# Mutating a nanobody against a cyanobacterial single-stranded DNA-binding protein

## The starting design

The target is a single-stranded DNA-binding protein from Cyanobacteriota, possibly just one domain of it. All structures and outcomes here come from a structural model, so they are plausible predictions that no experiment has checked.

Target sequence: MSNAILNTWTVRGNLATDVAITTVALDNGRQTKVADATLYVRGLRDRNGSFAMNLNIWEGSAAWRSLSFLKKGSPIICIGSAEPSPYISQADGMPKAGLTMDVIDVDVKSWLDDRYPSQRAAYNIVA

Starting nanobody: EVQLQASGGGFVQPGGSLRLSCAASGSILSAYKIGWFRQAPGKEREFVSAIRISSGSTSYYADSVKGRFTISRDNSKNTVYLQMNSLRAEDTATYYCAPPRSIGRVDDIDYWGQGTQVTVSS

In silico complex, binder last:
């Protein structure tokens, strides 16, 4: 391990928003694009809650190649590095916890993308 | 209640310079992203610049201001600055600072603070 800190998260969730793309310039003047969306991630107990994670997908990442499949409602698996991203809630003006992931890759084509393990299990039993 | 205070606007000739300041009355500038946005009369609010601490204080700019504007942070003063050089008439706008959830997106900002007017006289 170099001087970099390992920070790799794998999460599954559903997109709460479509992808929005912004073009930005870096300090060195180079332009790049970032795609952003909100992912709802189910909490430790799947029936009791979820939390929101903001996804940053940078141009040139493996995840960027999958953008055309990323639509509101899509179930996806994301891998990337996450950081706190606190924000101020519009509803009450108070600071709230938030999370942002710089996404390395997404999986939208696996058998897990057929929505639910129970659907797969039921298919295997019945068929 | 946390508020971000943008200041430092004014009147300047084309080619001139101004430095804007964004100060927080709470701990929001310890946030990982702070951005500058602007709105000219009759136009939609647009992204200008943002700074992100978690990536070594990485700075991002709209194409229209790259090379002319520099965003920086002074941790000792809990303040983010926007140094604006080589100002043009099209830079005339009210400037706002805000903590975006995403780099550069205006539509995901939950809370807008008070703006500061920048006028570049033709």
């Amino acid at each position: 391990m170099s001087n970099a800190i390992l920070n790799t998260w794998t999460v599954r969730g559903n997109l709460a928003t479509d992808v929005a793309i912004t073009t930005v310039a870096l300090d060195n003047g180079r332009q790049t694009k970032v795609a952003d969306a909100t992912l709802y991630v189910r909490g430790l107990r799947d029936r009791n809650g979820s939390f929101a994670m903001n996804l940053n997908i940078w141009e040139g990442s493996a995840a960027w190649r999958s953008l055309s499949f990323l639509k509101k409602g899509s179930p996806i698996i994301c891998i990337g590095s996450a950081e706190p991203s606190p924000y101020i809630s519009q509803a009450d003006g108070m600071p709230k916890a938030g999370l942002t992931m710089d996404v390395i890759d997404v999986d939208v084509k696996s058998w897990l993308d057929d929505r639910y393990p129970s659907q797969r299990a039921a298919y295997n039993i019945v068929a | 209640e946390v508020q971000l205070q943008a200041s430092g606007g004014g009147f300047v000739q084309p080619g001139g310079s101004l430095r804007l300041s964004c100060a927080a009355s709470g701990s929001i500038l310890s946030a990982y992203k702070i951005g500058w946005f602007r709105q000219a009369p009759g136009k939609e609010r647009e992204f200008v610049s943002a700074i992100r601490i978690s990536s070594g204080s990485t700075s991002y700019y709209a194409d229209s201001v790259k090379g002319r504007f520099t965003i920086s942070r002074d941790n000792s003063k809990n303040t983010v600055y926007l140094q604006m050089n080589s100002l043009r008439a099209e830079d005339t706008a009210t400037y706002y600072c805000a903590p975006p959830r995403s780099i550069g997106r205006v539509d995901d900002i939950d809370y807008w603070g008070q703006g500061t007017q920048v006028t570049v006289s033709s």

Numbering runs sequentially along each chain, without an antibody scheme. Residues belong to the nanobody unless identified as the target's.

The nanobody sits mainly on the target's strands. In CDR1, Tyr32 rests on target Pro84 and Pro86, and Lys33 hydrogen-bonds to target Thr100. In CDR2, Arg52 forms salt bridges with target Glu83 and Asp102. CDR3 reaches target Asp36, Asn54, Tyr87, Ile88 and Gln90, while framework Tyr61 pairs its backbone with target Ala25.

Each design is compared with the reference, the best so far, which is initially this one.

## Ile28Tyr and Lys33Tyr

This pair is predicted to be tolerated, without improving on the reference. Tyr28 packs more fully on target Ile88, but Tyr33 gives up the hydrogen bond to target Thr100. Gain and loss may cancel, and neither mutation is kept.

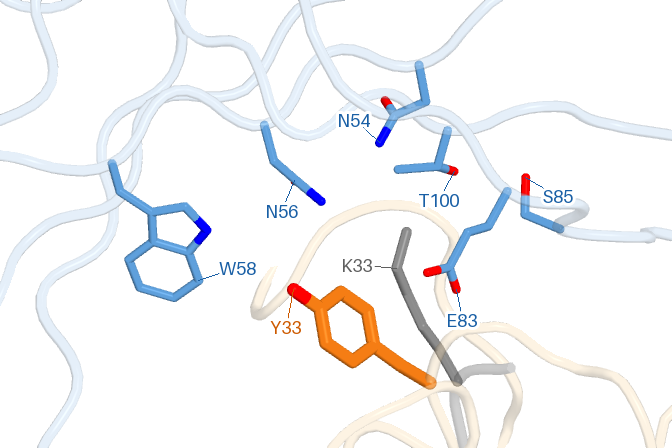
Lys33Tyr near target Asn56, Trp58 and Thr100, with the old side chain gray, the new one orange and target residues blue. Dashes in these pictures mark polar contacts in a single prediction; only those that persist from model to model count as bonds in the text.

## Leu29Ser and Asp110Gly

The predicted effect is neutral, so the reference stands. Position 29 has no lasting target contact either way. Gly110 loses most of the aspartate's packing on target Gln90, apparently at little cost.

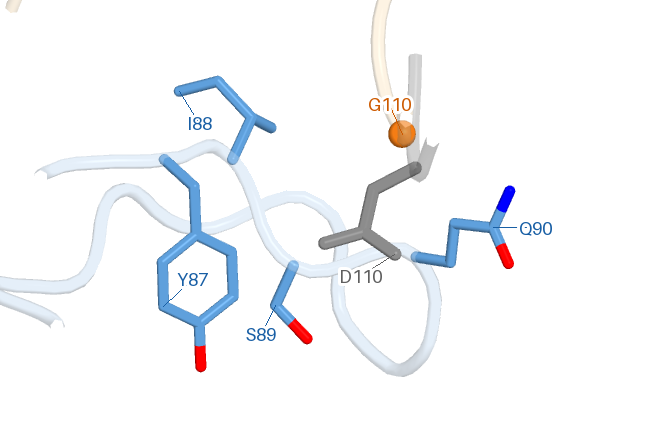
Asp110Gly near target Ile88 and Gln90.

## Asp107Gly and Asp108Asn

This design is predicted to bind better and becomes the reference. Neither aspartate had a steady contact, and Asn108 only brushes target Asp36. Removing negative charge near that carboxylate may ease repulsion. Elsewhere, Lys33 trades target Thr100 for a salt bridge with target Glu83.

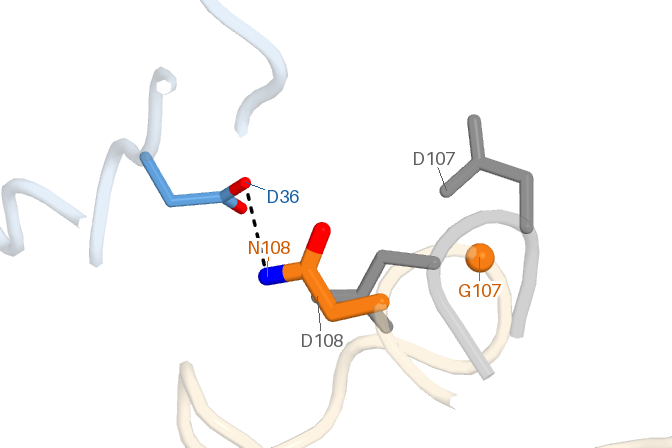
Asp108Asn and Asp107Gly with target Asp36.

## Arg52His, Pro100Ile, Arg101Gln and Ser102Asn

Together these are expected to help, and all are carried forward. Gln101 still packs on target Asn54 and Tyr87 but adds hydrogen bonds to the side chain and backbone of target Ser85. Asn102 bonds to target Asn54 as well as Asn56. Amides both donate and accept hydrogen bonds, which may suit this polar patch enough to offset His52 replacing the salt bridges with a hydrogen bond to target Glu83. Ile100 only grazes target Pro86.

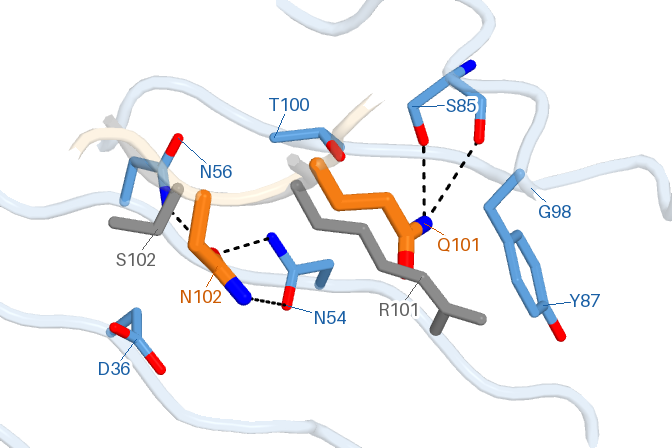
Arg101Gln and Ser102Asn among target Asp36, Asn54, Asn56, Ser85 and Tyr87.

## Tyr32Trp, Ile103Val, Arg105Tyr and Tyr111Ser

The predicted effect is strongly negative, and the reference stays. The model cannot place this design reliably. In the reference, Ile103 packs on target Val24 and Trp58, and Arg105 forms a salt bridge with target Asp36. Both tyrosines also touch the target, so no single cause emerges.

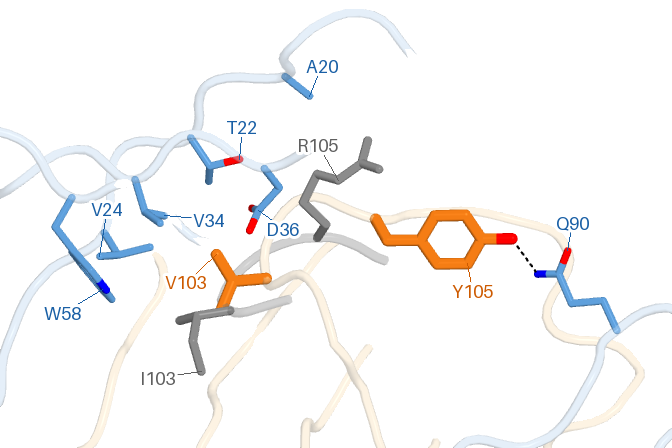
Ile103Val and Arg105Tyr near target Val24, Asp36 and Trp58.

## Ile28Val, Tyr32His, Ile100Met and Tyr111Arg

This set is predicted to be very damaging and is dropped. Its pose is uncertain. Smaller side chains at 28 and 32 may thin the packing along target Glu83, Pro84 and Pro86, while Arg111 replaces a ring that lay on target Gln90, Asp92 and Gly93.

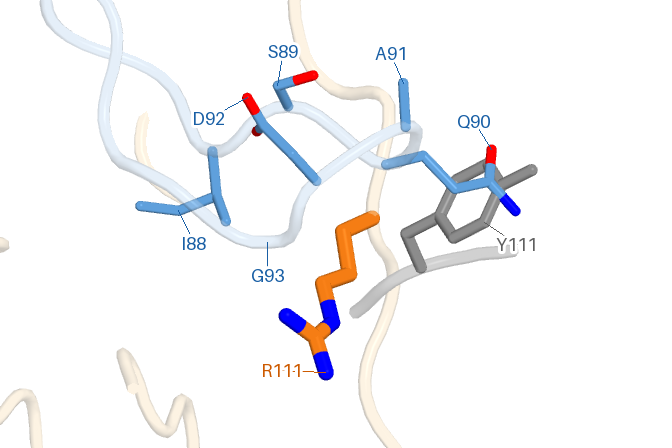
Tyr111Arg beside target Gln90, Asp92 and Gly93.

## Ala31Leu and Asn108Glu

These mutations are expected to hurt badly and are discarded. Leucine makes less contact with target Pro86 than alanine did, and neighboring Ile28 and Tyr32 lose packing, suggesting that its bulk displaces CDR1. Glu108 loses contact with target Gln90 and restores a negative charge to CDR3.

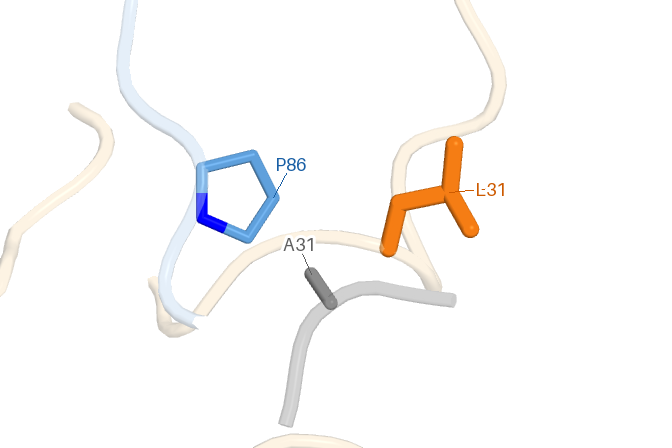
Ala31Leu beside target Pro86.

## Gln101Val and Ile103Tyr

The design is predicted to bind far worse, leaving the reference unchanged. No dependable pose emerges. Valine cannot reproduce glutamine's side-chain hydrogen bonds to target Ser85, and tyrosine may be too large beside target Val24 and Trp58.

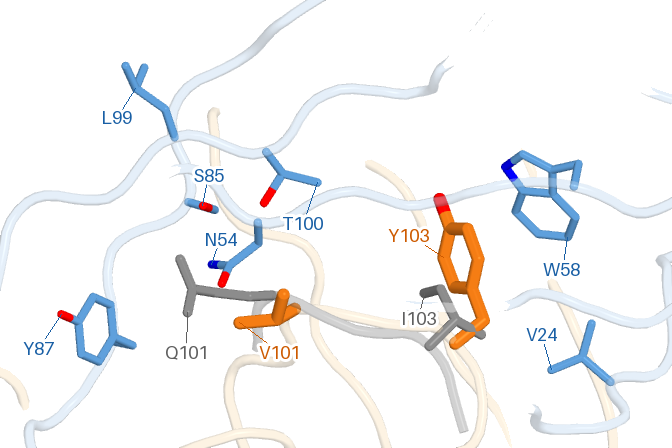
Gln101Val and Ile103Tyr near target Val24, Trp58 and Ser85.

## Gln101Met, Asn102Ser, Ile103Val and Arg105Leu

The predicted effect is severely negative, and nothing is kept. The binding geometry is unresolved, but the mutations remove the amides facing target Ser85, Asn54 and Asn56, along with the charge paired with target Asp36.

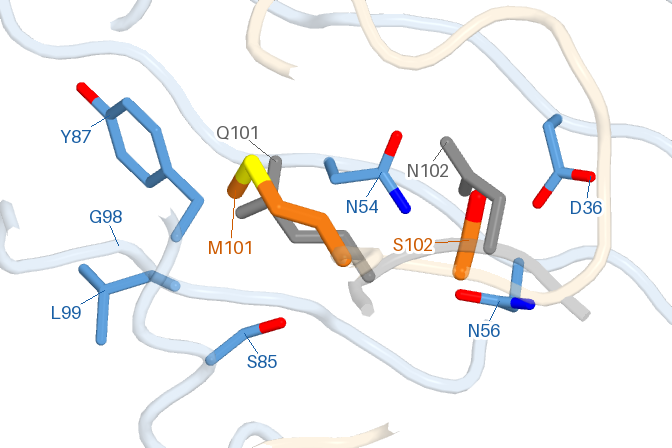
Gln101Met and Asn102Ser near target Asn54, Asn56 and Ser85.

## Gln101Asn and Ile103Tyr

This pair is expected to hurt greatly and is set aside, with no trustworthy pose. Asparagine retains an amide but may be too short to reach target Ser85. Tyr103, shared with the Gln101Val design, could equally be responsible.

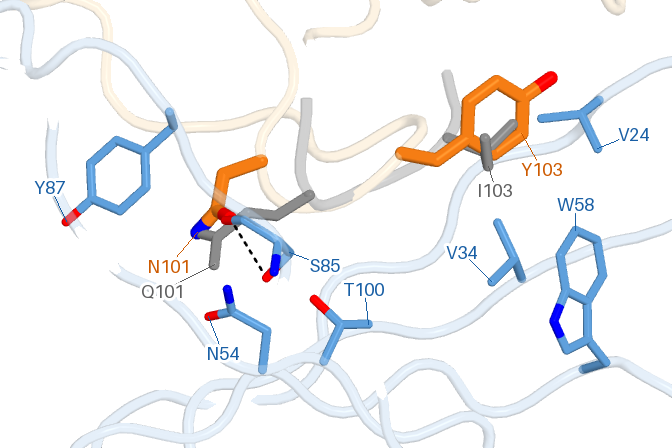
Gln101Asn and Ile103Tyr near target Val24, Trp58 and Ser85.

## Tyr32Gly and Ile100Met

Binding is predicted to be much worse, so the reference holds. Without the ring, position 32 scarcely reaches target Glu83 and Pro84, and Met100 offers only a glancing contact with target Ser85. Lys33 and Asn102 also lose their hydrogen bonds to target Asn56, suggesting a wider disturbance.

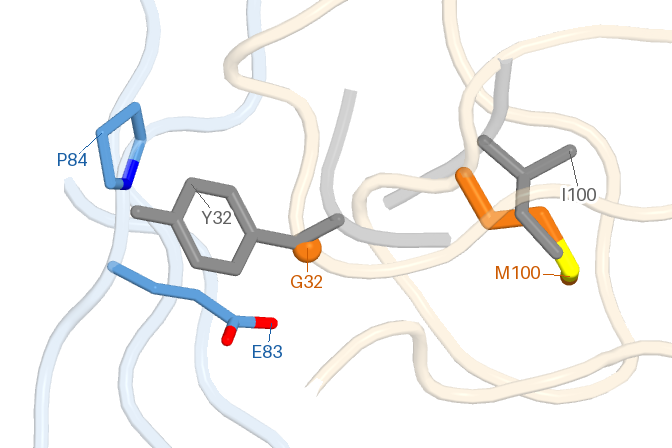
Tyr32Gly and Ile100Met with target Glu83 and Pro84.

## Ile28Leu, Ser59Asp, Pro99Arg and Tyr111Trp

The combination is predicted to be highly damaging and is not adopted. Its placement is unreliable, leaving the cause open. Arg99 removes a rigid proline that packed on target Ile88, and Asp59 may bring negative charge near target Asp27.

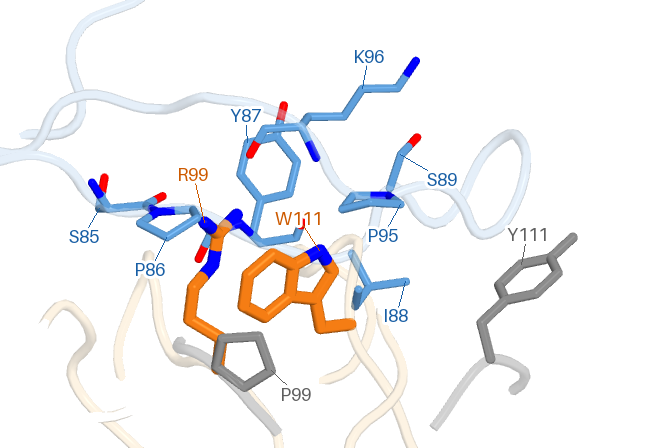
Tyr111Trp and Pro99Arg, laid onto the reference pose, near target Tyr87, Ile88 and Ser89.

## Ala31Leu, Gln101Arg, Asn102Ser and Asp110Gly

This design is predicted to bind worse and is dropped. Arg101 lacks the hydrogen bonds to target Ser85, and Ser102 bonds to target Asp36 instead of Asn54 and Asn56. Leu31 packs on target Pro86, but Ile28 and Tyr32 again lose packing. Position 110 has no steady contact before or after.

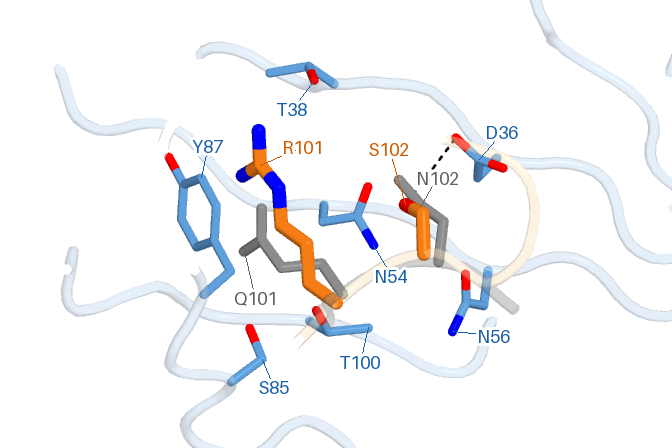
Gln101Arg and Asn102Ser near target Asp36, Asn54 and Ser85.

## Lys33Gln and Ile100Arg

The predicted effect is large and negative, and the reference is retained. Neither new side chain engages the target, and the hydrogen bond from position 33 to target Asn56 disappears. Since Lys33Tyr was tolerated in an earlier background, Arg100 may contribute, but the contacts do not settle this.

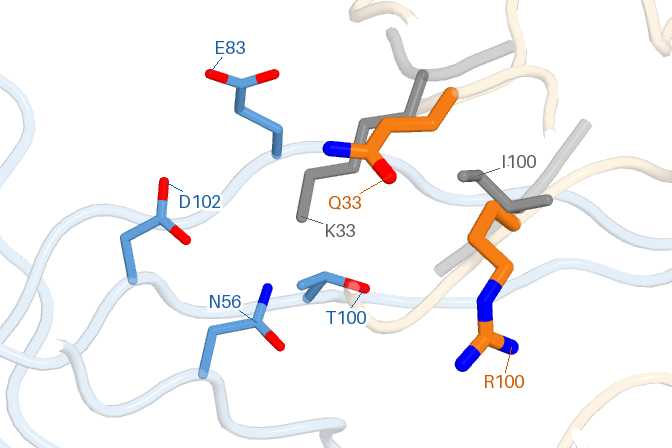
Lys33Gln and Ile100Arg near target Asn56, Glu83 and Asp102.

## Ile28Val, Gln101Phe, Gly104Lys and Tyr111Ala

These changes are expected to hurt severely and are discarded. The model finds no convincing arrangement. Phe101 has no polar group for target Ser85, Ala111 removes a packing ring, and Lys104 adds charge where glycine skimmed target Thr22 and Val24.

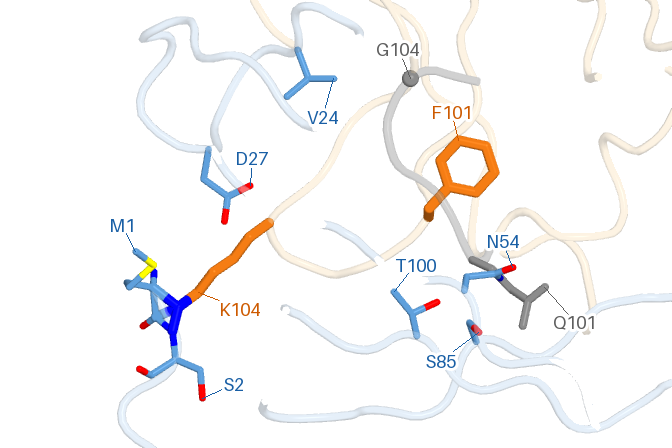
Gln101Phe and Gly104Lys near target Val24, Asn54 and Ser85.

## Ile28Leu, Asn102Asp, Arg105Lys and Asn108Lys

The predicted effect is negative, and the reference remains. Asp102 sits close to the like charge of target Asp36, while Lys105 loses arginine's salt bridge to that residue. These costs seem to outweigh Lys108's hydrogen bonds to target Thr38 and Asn54 and Leu28's added packing on target Ile88.

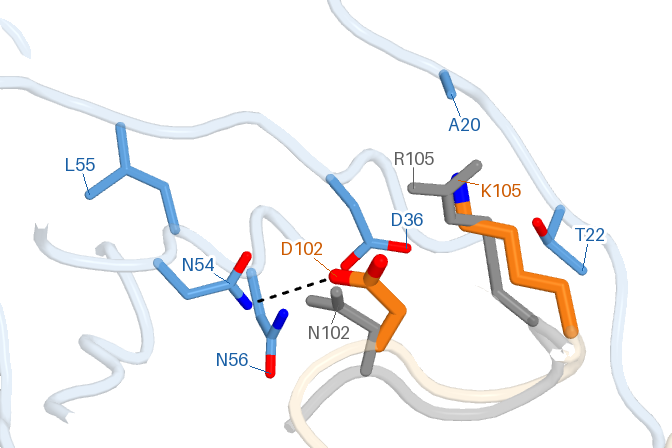
Asn102Asp and Arg105Lys near target Asp36 and Asn54.

## His52Arg, Gly104Leu, Arg105Leu and Tyr111Leu

This set is predicted to be advantageous and becomes the reference. Arg52 restores the salt bridges with target Glu83 and Asp102. Leu104 takes over the packing on target Ala20 and Asp36 from position 105, and its backbone bonds to target Gln90. Leu111 keeps contact with target Asp92 and Gly93, and Pro99 gains a backbone pairing with target Ile88. CDR3 appears to reseat itself, although no mutation can be credited alone.

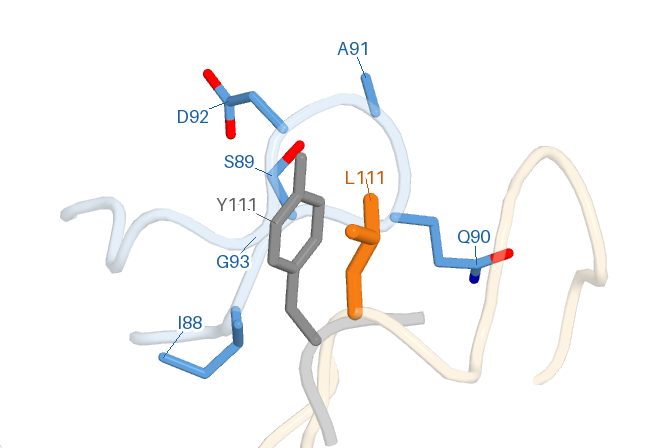
Tyr111Leu beside target Gln90, Asp92 and Gly93.

## Gln101Arg, Asn102Ser, Leu104Gly and Leu111Tyr

Restoring these starting residues is predicted to be very damaging, so the reference stays. The pose shifts, and the hydrogen bonds from 101 to target Ser85, 102 to target Asn54 and 104 to target Gln90 vanish. Tyr111 makes only faint contact and Pro99 loses its backbone pairing, suggesting that these CDR3 positions work together.

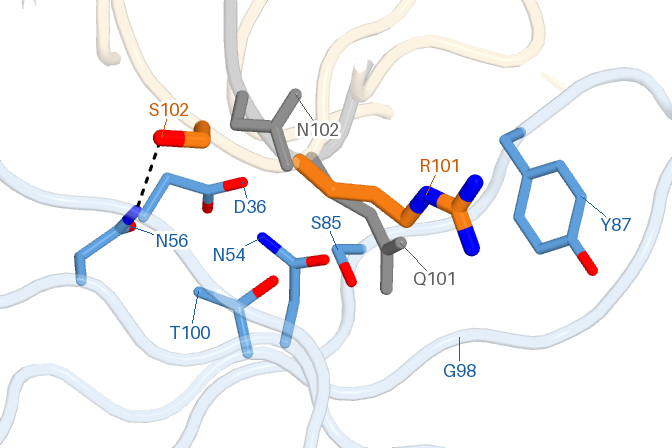
Gln101Arg and Asn102Ser near target Asp36, Asn54, Ser85 and Thr100.

## What this target wants

The best design is the one made by His52Arg, Gly104Leu, Arg105Leu and Tyr111Leu. It has a confidently modelled interface and is predicted to bind far better than the start. Its net mutations all lie in CDR3: Pro100Ile, Arg101Gln, Ser102Asn, Gly104Leu, Arg105Leu, Asp107Gly, Asp108Asn and Tyr111Leu.

Final nanobody: EVQLQASGGGFVQPGGSLRLSCAASGSILSAYKIGWFRQAPGKEREFVSAIRISSGSTSYYADSVKGRFTISRDNSKNTVYLQMNSLRAEDTATYYCAPIQNILLVGNIDLWGQGTQVTVSS

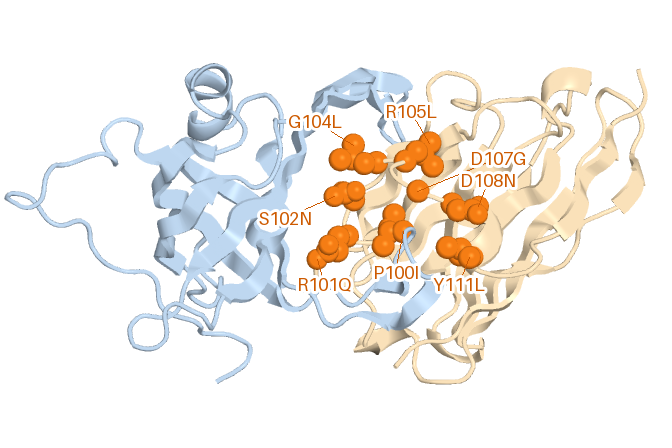
The final complex, with the target pale blue, the nanobody pale orange and side chains that differ from the start as orange spheres.

The predictions favor neutral amides, Gln101 and Asn102, against target Ser85 and Asn54. They favor nonpolar packing from Ile103 on target Thr22, Leu104 on target Ala20 and Asp36, and Leu111 on target Asp92 and Gly93. Backbone hydrogen bonds also hold CDR3, from Pro99 to target Ile88 and from Leu104, Val106, Gly107 and Asn108 to target Gln90.

Outside CDR3, the favored arrangement has Tyr32 lying on target Glu83, Ser85 and Thr100, and positively charged Arg52 facing target Glu83 and Asp102, though histidine is workable there. Framework Tyr60, Tyr61 and Asp63, never varied, engage the target between Val24 and Gln31.

The predictions argue against acidic side chains near target Asp36, extra bulk at 31, and replacing Tyr32, Gln101 or Ile103. Because every design changes several residues, these preferences are firmer for combinations than for any one position.